Designing a minibinder against Salmonella PilO

The target was the IncI1 plasmid pilus assembly protein PilO from Salmonella enterica.

Target sequence: MEKLHNIHVVDHEKVHYVAGLNWQVIETQSARRSRKQAKAEGAEHYLVWRQPDTVLLGMTVLSAFQETRERQAYRSLALHILPLLPKDGYAVIPLSESTLWFVATLGGQLSPLSDIVGSGEQIKKAIDGSGEQIKKAKPSMSLSR

Starting binder: MKAFIIIIRPGDNVTLEDIFLAYLLYNYGLEDEPEDSPEYQKLKKRAQEFIEYEKNNPGGRIFFLNE

The two are predicted to dock like this:
């Protein structure tokens, strides 16, 4: 019913940074409730990210062959690069020759309509679907950084 | 609104350093800077330092549902 996003993984040492999580805005809730909600969406993996205005549930499926994951860590790539992103805006980042990654912020917070991995056509749809506010946001970039 | 499209040379294995460096190069207007220049190498070193700093302040860990 729900379709989870395709993912792309960027490895650094023993940490796997995952681009392409599905995000939902949720109320503050217990970890058990969040796990049940993620399972109902067909996810195998989740995280909860608290922001000033919202709480996000991130959801994904990592390969079924990753049964021995005790020695490896998985983290959200979007949340990992969030400090570099403009406060209001978006980036389209080529992760490979055929794969683009759309990530957006509003008020310094991750947009739950972003973090999408796909072709140029899929990314264009995602940007269009992210609404007028993201398209009109003008990030302030400091060249002294 | 300005879109930030970070250009990373096509390759089989884009790394965290590649992403951070590409952003830094874009942010300083040095997208065309040669890899062997002092300016490029300085930003490359800053990208490495930033990645190391972010490792010590982890957020966004993904959990398995059965954990």
């Amino acid at each position: 019913m729900e379709k989870l996003h395709n993912i792309h993984v960027v490895d650094h040492e023993k940490v796997h940074y995952v681009a392409g999580l599905n995000w939902q805005v949720i109320e503050t809730q217990s970890a058990r409730r969040s796990r049940k909600q993620a399972k109902a969406e067909g996810a195998e993996h989740y995280l909860v990210w608290r922001q000033p205005d919202t709480v996000l549930l991130g959801m994904t499926v990592l390969s079924a062959f990753q049964e021995t994951r005790e020695r490896q860590a998985y983290r959200s790539l979007a949340l990992h690069i969030l400090p570099l992103l403009p406060k209001d805006g978006y980036a389209v980042i080529p992760l490979s020759e055929s794969t683009l990654w759309f990530v957006a912020t509003l008020g310094g917070q991750l947009s739950p309509l972003s973090d999408i991995v796909g072709s140029g056509e899929q990314i264009k749809k995602a940007i269009d679907g992210s609404g007028e506010q993201i398209k009109k946001a003008k990030p302030s970039m400091s060249l002294s950084r | 609104m300005k879109a930030f499209i970070i250009i990373i040379r096509p390759g089989d294995n884009v790394t965290l350093e590649d992403i951070f460096l590409a952003y830094l190069l874009y942010n300083y207007g040095l997208e065309d800077e040669p890899e062997d220049s002092p300016e490029y190498q300085k930003l490359k070193k800053r990208a490495q330092e930033f990645i190391e700093y972010e490792k010590n302040n982890p957020g966004g860990r993904i959990f398995f549902l059965n954990e």

All structures and outcomes here were computed predictions, with nothing measured in a laboratory.

Round 1. Adding N13K, V14P, Y23L and F63P to the starting binder was predicted to tighten binding. The start had no reliable placement on the target. Now Leu23, in the binder's first helix, rested against target Ile81 and Leu84, and loop residue Pro14 against target Leu95. Binder Lys13 only grazed the surface, and Pro63 made no lasting contact. Pairing nonpolar side chains plausibly helped, and all four replacements entered the working design.

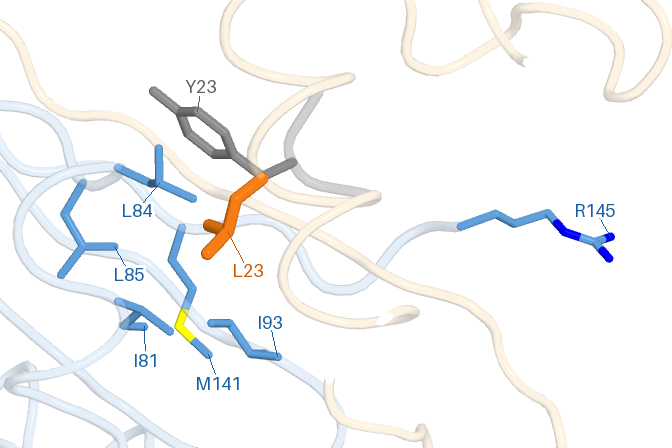
Y23L near target Ile81, Leu84 and Leu85, with the old side chain gray, the new one orange and target residues blue. Each close-up shows one of several predicted models, with close polar atoms joined by dashes; the text goes by what most predictions agree on, which may be fewer bonds.

Round 2. L16D, E52Q, I62V and L65Y probably brought a large loss in predicted affinity. The binder could no longer be placed with confidence. Its first-helix Leu16 had lain against target His12 and Tyr17, where a short, charged aspartate may fit poorly. Removing binder Glu52's charge near target Glu13 did not rescue the set, and binder positions 62 and 65 had held no consistent contacts. The set was discarded.

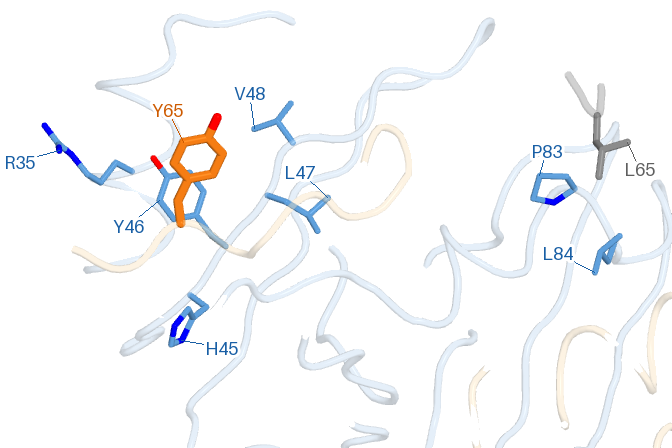
L65Y, laid onto the earlier pose, near target His45, Tyr46 and Leu47.

Round 3. With M1K, L23R, L24I and R61I, predicted binding was far poorer than for the working design. No dependable pose emerged. Binder Leu23 and Leu24 had both leaned on target Leu84, so adding a charge and reshaping its neighbor may have spoiled that nonpolar patch. Binder Met1 had rested on target Asp88, while Arg61 had only brushed the target. None was kept.

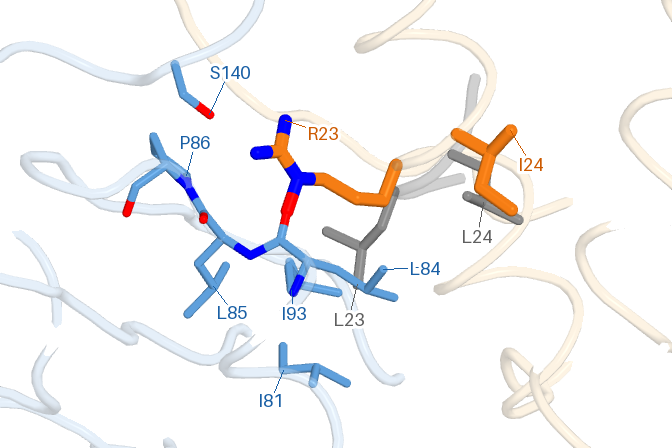
L23R and L24I near target Ile81, Leu84 and Leu85.

Round 4. Taken together, K2P, R9H, I19V and G60Q were a predicted loss for binding, and were dropped. The binder's position became uncertain. All four original residues had touched the target lightly or inconsistently, so contacts did not explain the result.

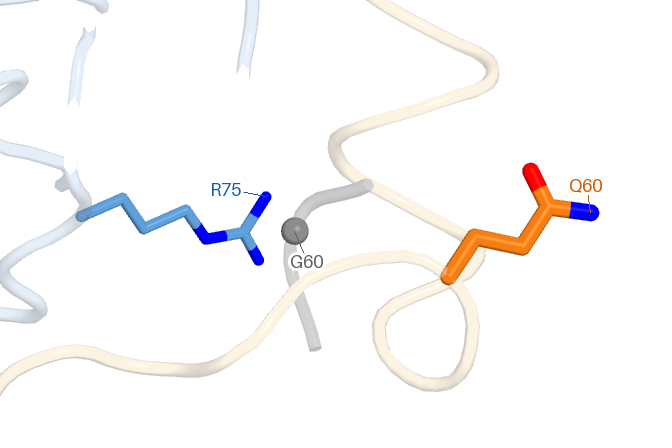
G60Q, laid onto the earlier pose, near target Arg75.

Round 5. In complex with the target, the P10Q and L23Y variant was predicted to have greatly reduced affinity. Binder Pro10 had made no regular contact, whereas Leu23 had covered target Ile81 and Leu84. As in the start, tyrosine at 23 coincided with an unresolved pose, suggesting that its ring was too bulky there, although P10Q could have contributed. The working design stood.

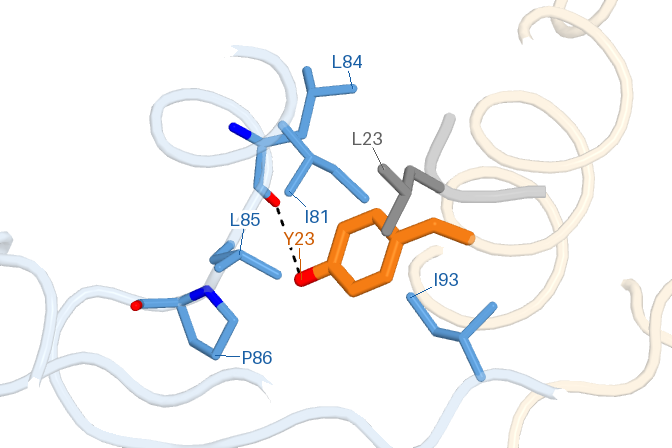
L23Y near target Ile81, Leu84 and Leu85.

Round 6. Adding P14H, L16F, I19A and L65E was expected to make binding much weaker. No trustworthy pose remained, and the set was rejected. It disturbed two established contacts, binder Pro14 on target Leu95 and binder Leu16 on target His12 and Tyr17. Larger rings may have crowded these sites, while alanine shortened a lightly engaged side chain at binder position 19.

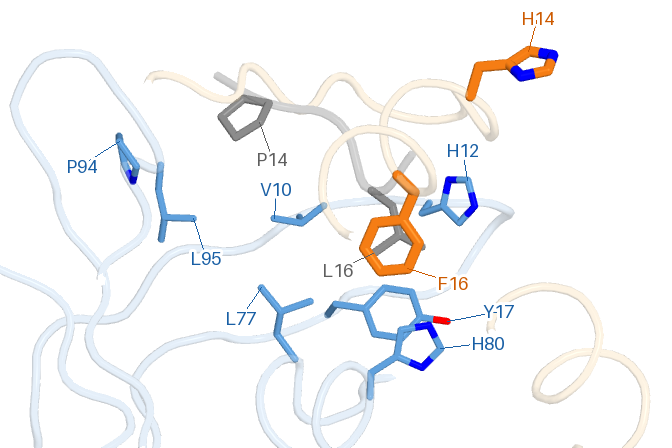
L16F and P14H near target His12, Tyr17 and Leu95.

Round 7. The computed reading of A3K, F4E and D12K was a probable gain in affinity. The binder shifted, and its Lys3 formed a salt bridge with target Glu132, where alanine had rested on target Tyr90. Glu4, in the binder's first strand, kept phenylalanine's contact with target Pro86 and added a backbone hydrogen bond to target Tyr90. Binder Lys12 removed a negative charge beside target Glu97. Better charge matching and strand pairing were both plausible causes, and all three were carried forward.

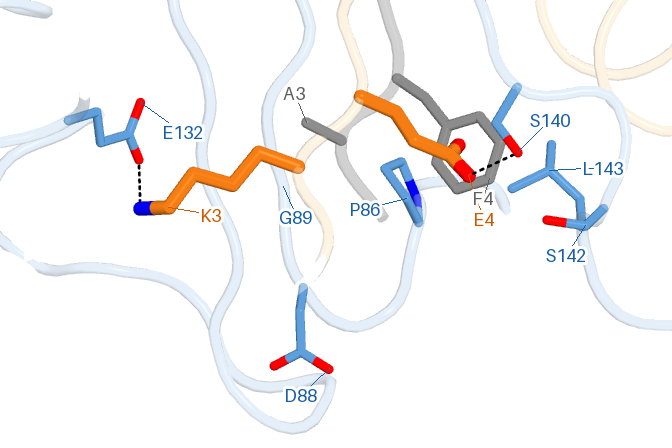
A3K and F4E near target Pro86, Asp88 and Glu132.

Round 8. With I6V, N27V and L65G, predicted binding fell far below that of the working design. By now binder Leu65 nestled among target Leu21, His45, Tyr46, Leu47, Tyr74 and Arg75, its backbone bonded to Tyr74. In the shifted pose, glycine, which has no side chain, retained almost none of this. Binder Val6 lost isoleucine's packing and its backbone bond to target Val92, and binder Val27 could not reproduce asparagine's hydrogen bond to the target Leu84 backbone. All were discarded.

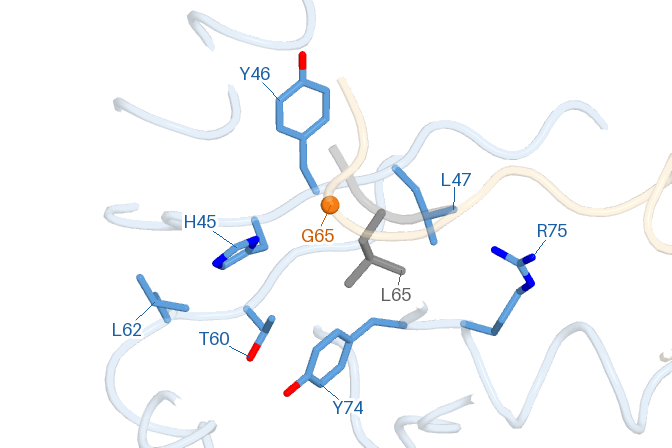
L65G near target His45, Tyr46, Leu47 and Tyr74.

Round 9. The combination of L23V, E54F and N66D was a large predicted loss for binding. The pose moved, and the shorter binder Val23 reached target Leu84 but no longer Ile81. Binder Asp66 lost asparagine's packing and backbone pairing with target Tyr46. These losses apparently outweighed new contacts, including those of Phe54, in the binder's second helix, which kept target His80 and added Pro83 and a backbone bond to Arg75. The set was not retained.

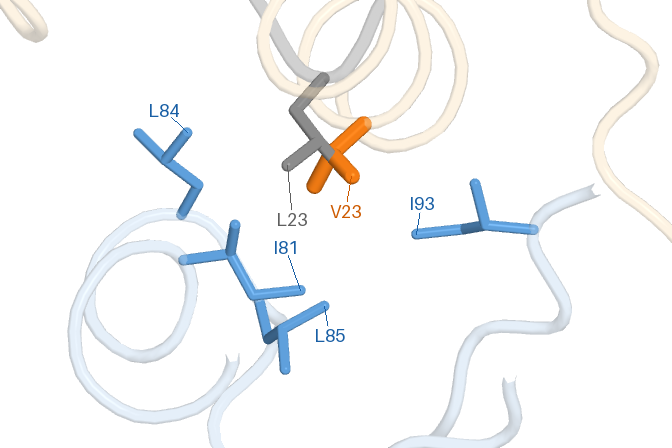
L23V near target Ile81 and Leu84.

Round 10. The K2E, K3A, I6L and T15A variant was predicted to reduce affinity for the target, and was dropped. Binder Ala3 gave up the salt bridge to target Glu132 and touched target Ile134 instead. In the altered pose, binder Leu6 added a backbone bond to target Tyr90 but left target Pro86. Binder positions 2 and 15 stayed peripheral, making the lost ion pair and packing the likelier costs.

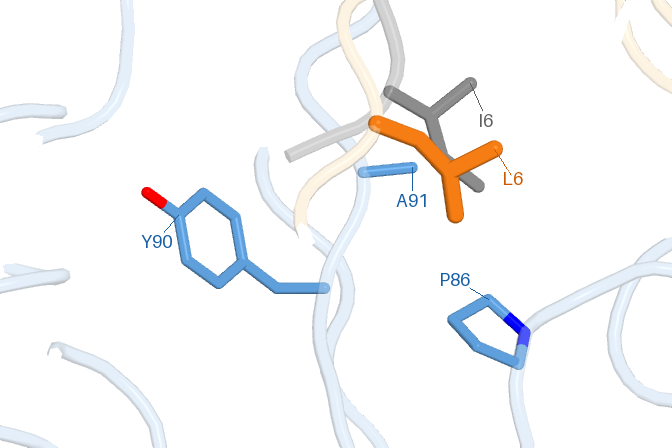
I6L near target Pro86, Tyr90 and Ala91.

Round 11. Adding E4S, L16K and F20Y was predicted to weaken binding greatly. The binder had no clear placement. Its Phe20 had lain across target His80, Ile81 and Leu84, where an added hydroxyl might be hard to bury. Lysine brought a charge to the contact with target His12 and Tyr17, and serine offered less surface to target Pro86. The working design was unchanged.

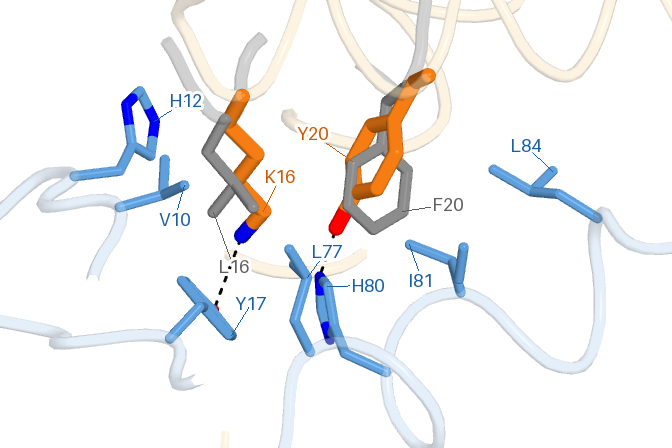
L16K and F20Y near target His12, Tyr17, His80 and Leu84.

Round 12. K12M, L23K, E54D and E67F probably meant a loss in modelled affinity. As the binder moved, its Lys23 hydrogen-bonded to the target Leu84 backbone but left target Ile81. Terminal binder Phe67 lost glutamate's packing on target His45 and backbone bond to target Arg35, and binder Met12 removed a positive charge near target Glu97. A new hydrogen bond from binder Asp54 to target His80 seemingly did not compensate, and none was kept.

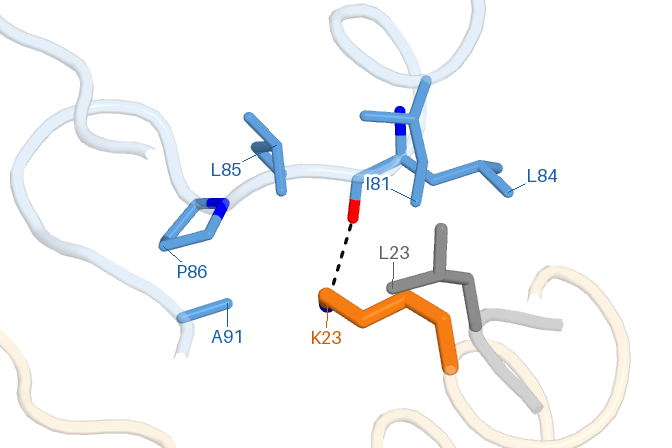
L23K near target Ile81, Leu84 and Leu85.

Round 13. With I5P, K12L, L16V and I19L, predicted binding was much worse than for the working design. Binder Pro5 kept target Tyr90 but lost Ala137, and proline, lacking a backbone NH, may have distorted the binder's strand. In the displaced pose, binder Val16 exchanged target His12 for Val10, binder Leu19 settled on target Leu77, and binder Leu12 remained marginal. The set was rejected.

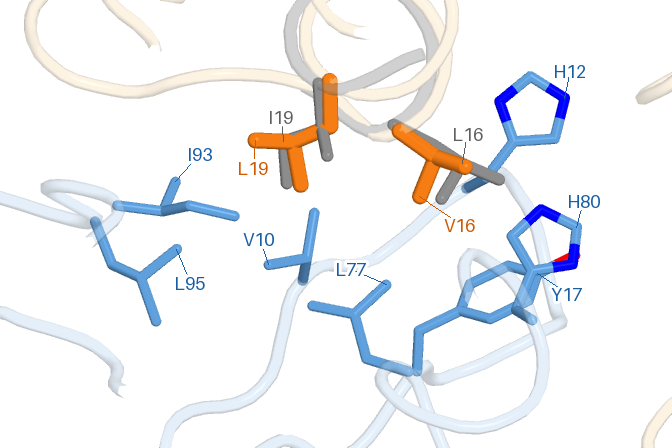
L16V and I19L near target Val10, His12, Tyr17 and Leu77.

Round 14. Together, I8V, L23I and E67L were a predicted loss for binding, and were discarded. The pose shifted and binder Val8 moved from target Ile93 to Pro94, while binder Ile23 preserved leucine's partners. Binder Leu67 traded glutamate's contacts for broad packing, including on target Ala38, Lys39 and Tyr46, and a backbone bond to target Glu44. The contacts gave no clear reason for the decline.

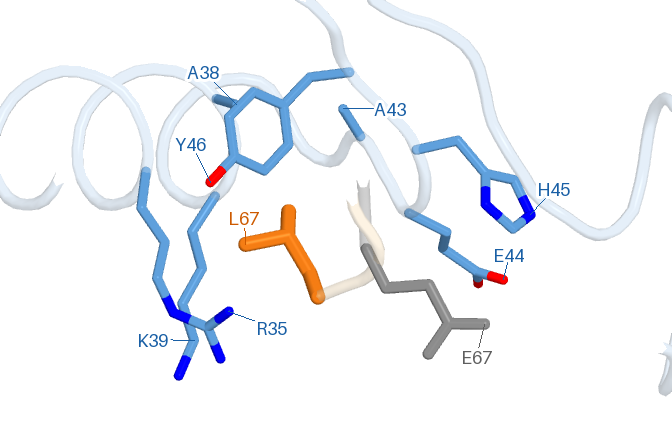
E67L near target Arg35, Lys39, Glu44 and Tyr46.

Round 15. The E54L, K55E and R61E variant was predicted to enhance affinity for the target. Binder Leu54 stayed on target His80 and gained a backbone bond to target Arg75. Binder Glu55 surrendered lysine's salt bridge with target Glu13 and lay against target His12, while binder position 61 still just brushed target Trp49. The adjusted pose also brought binder Met1 onto target Asp88 and binder Pro10 onto target Ile93. Better overall seating may have outweighed the lost ion pair, and all three joined the working design.

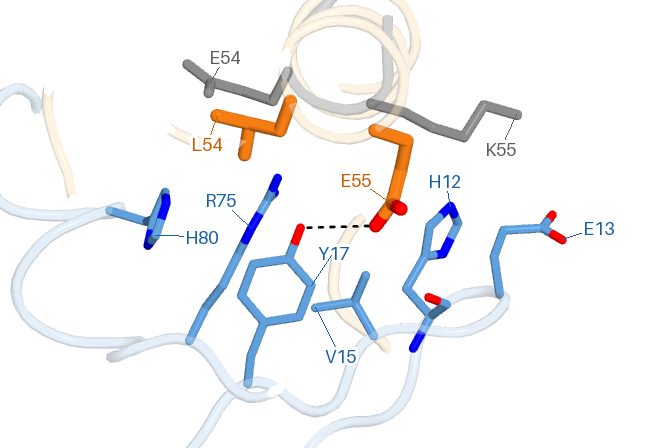
K55E and E54L near target His12, Glu13, Arg75 and His80.

Round 16. Adding L16I and E67Q was expected to leave binding about the same. Binder Ile16 still met target His12 and Tyr17, and binder Gln67 preserved the contacts with target Arg35 and His45. Both sites seemed to tolerate a close chemical relative, but the replacements were not adopted.

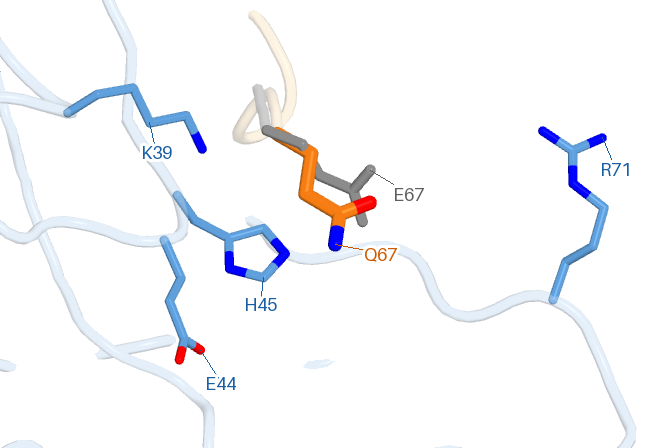
E67Q near target Lys39, Glu44 and His45.

Round 17. The computed reading of E4F and L65P was a probable loss in affinity. Binder Phe4 packed on target Tyr90 but lost glutamate's backbone bonds to target Asp88 and Tyr90, and the binder's neighboring strand contacts loosened as the pose moved. Of leucine's many partners, binder Pro65 retained only target His45, and its backbone bond to target Tyr74 vanished. Two anchors appeared weakened at once, and neither replacement was kept.

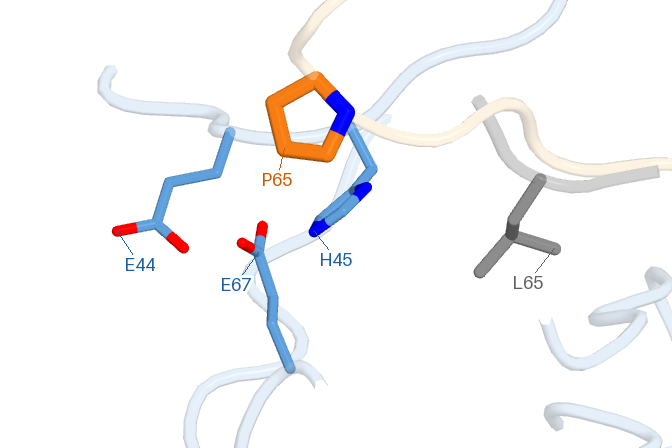
L65P near target Glu44 and His45, with the old binder laid onto the new pose.

Round 18. With L54F and E55D, predicted binding was better than for the working design. Binder Phe54 maintained the backbone bond to target Arg75 and the packing on target His80, which an aromatic ring may cover well. The shorter binder Asp55 turned simple contact with target His12 into a hydrogen bond. Both were carried forward, suggesting that Phe54 had not been the liability in round 9.

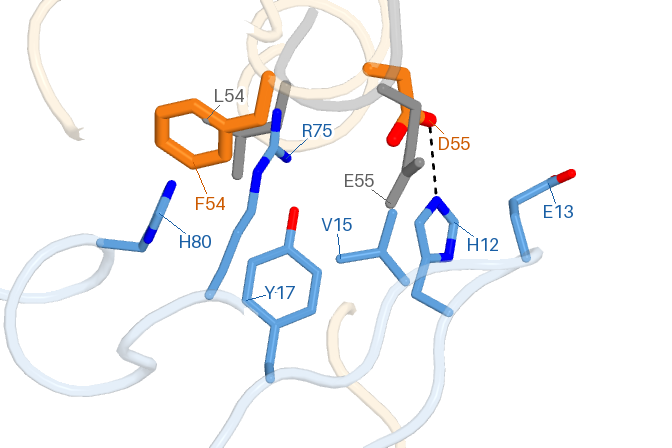
L54F and E55D near target His12, Arg75 and His80.

Round 19. The combination of E4F, I6L, L23K and N27S was a large predicted loss for binding. No convincing pose survived. Binder Glu4 and Ile6 had paired through their backbones with target Asp88, Tyr90 and Val92, while binder Leu23 and Asn27 had held target Leu84. Disturbing strand and helix together was probably too much, and the set was dropped.

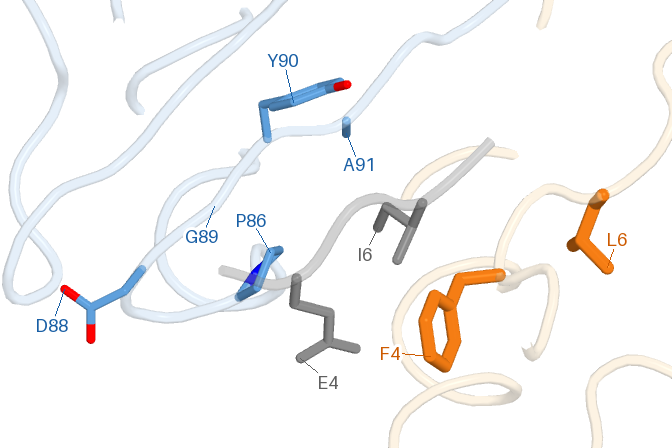
E4F and I6L, laid onto the earlier pose, near target Pro86, Tyr90 and Ala91.

The best design was that of round 18, with a confidently modelled interface and far better predicted binding than the start.

Final binder: MKKEIIIIRPGKKPTLEDIFLALLLYNYGLEDEPEDSPEYQKLKKRAQEFIEYFDNNPGGEIPFLNE

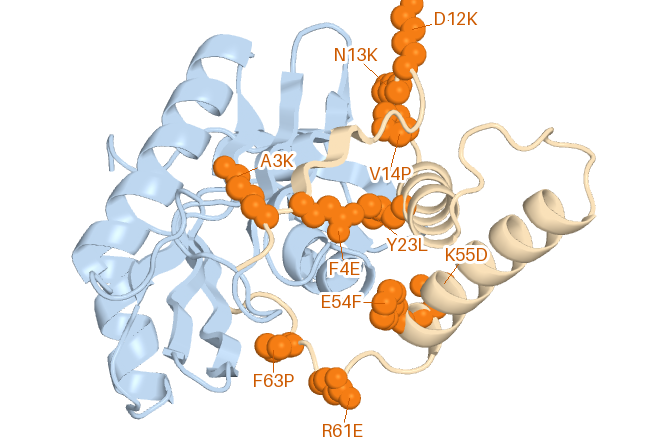
The final complex, with the target pale blue, the binder pale orange and side chains differing from the start as orange spheres.

The predictions favored a binder whose first strand paired with target Asp88, Tyr90 and Val92, using Glu4, Ile6 and Ile8. Its first helix supplied nonpolar side chains: Phe20, Leu23 and Leu24 around target Ile81 and Leu84, and leucine or isoleucine at 16 for target His12 and Tyr17. Binder Asn27 added a hydrogen bond to the target Leu84 backbone. On the second helix, the favored pair was aromatic Phe54 against target His80 and short, acidic Asp55 bonded to target His12. The binder's tail supplied another anchor, with Leu65 among target Leu21, Leu47 and Tyr74, and Asn66 paired with target Tyr46.

The predictions disfavored variants with charged or aromatic residues at binder positions 16 and 23, and indeed any departure from Leu23 or Leu65. Proline in the first strand, a return to Phe4 and loss of Lys12 near target Glu97 also accompanied declines. Because replacements always came in groups, these preferences remained inferences about individual positions.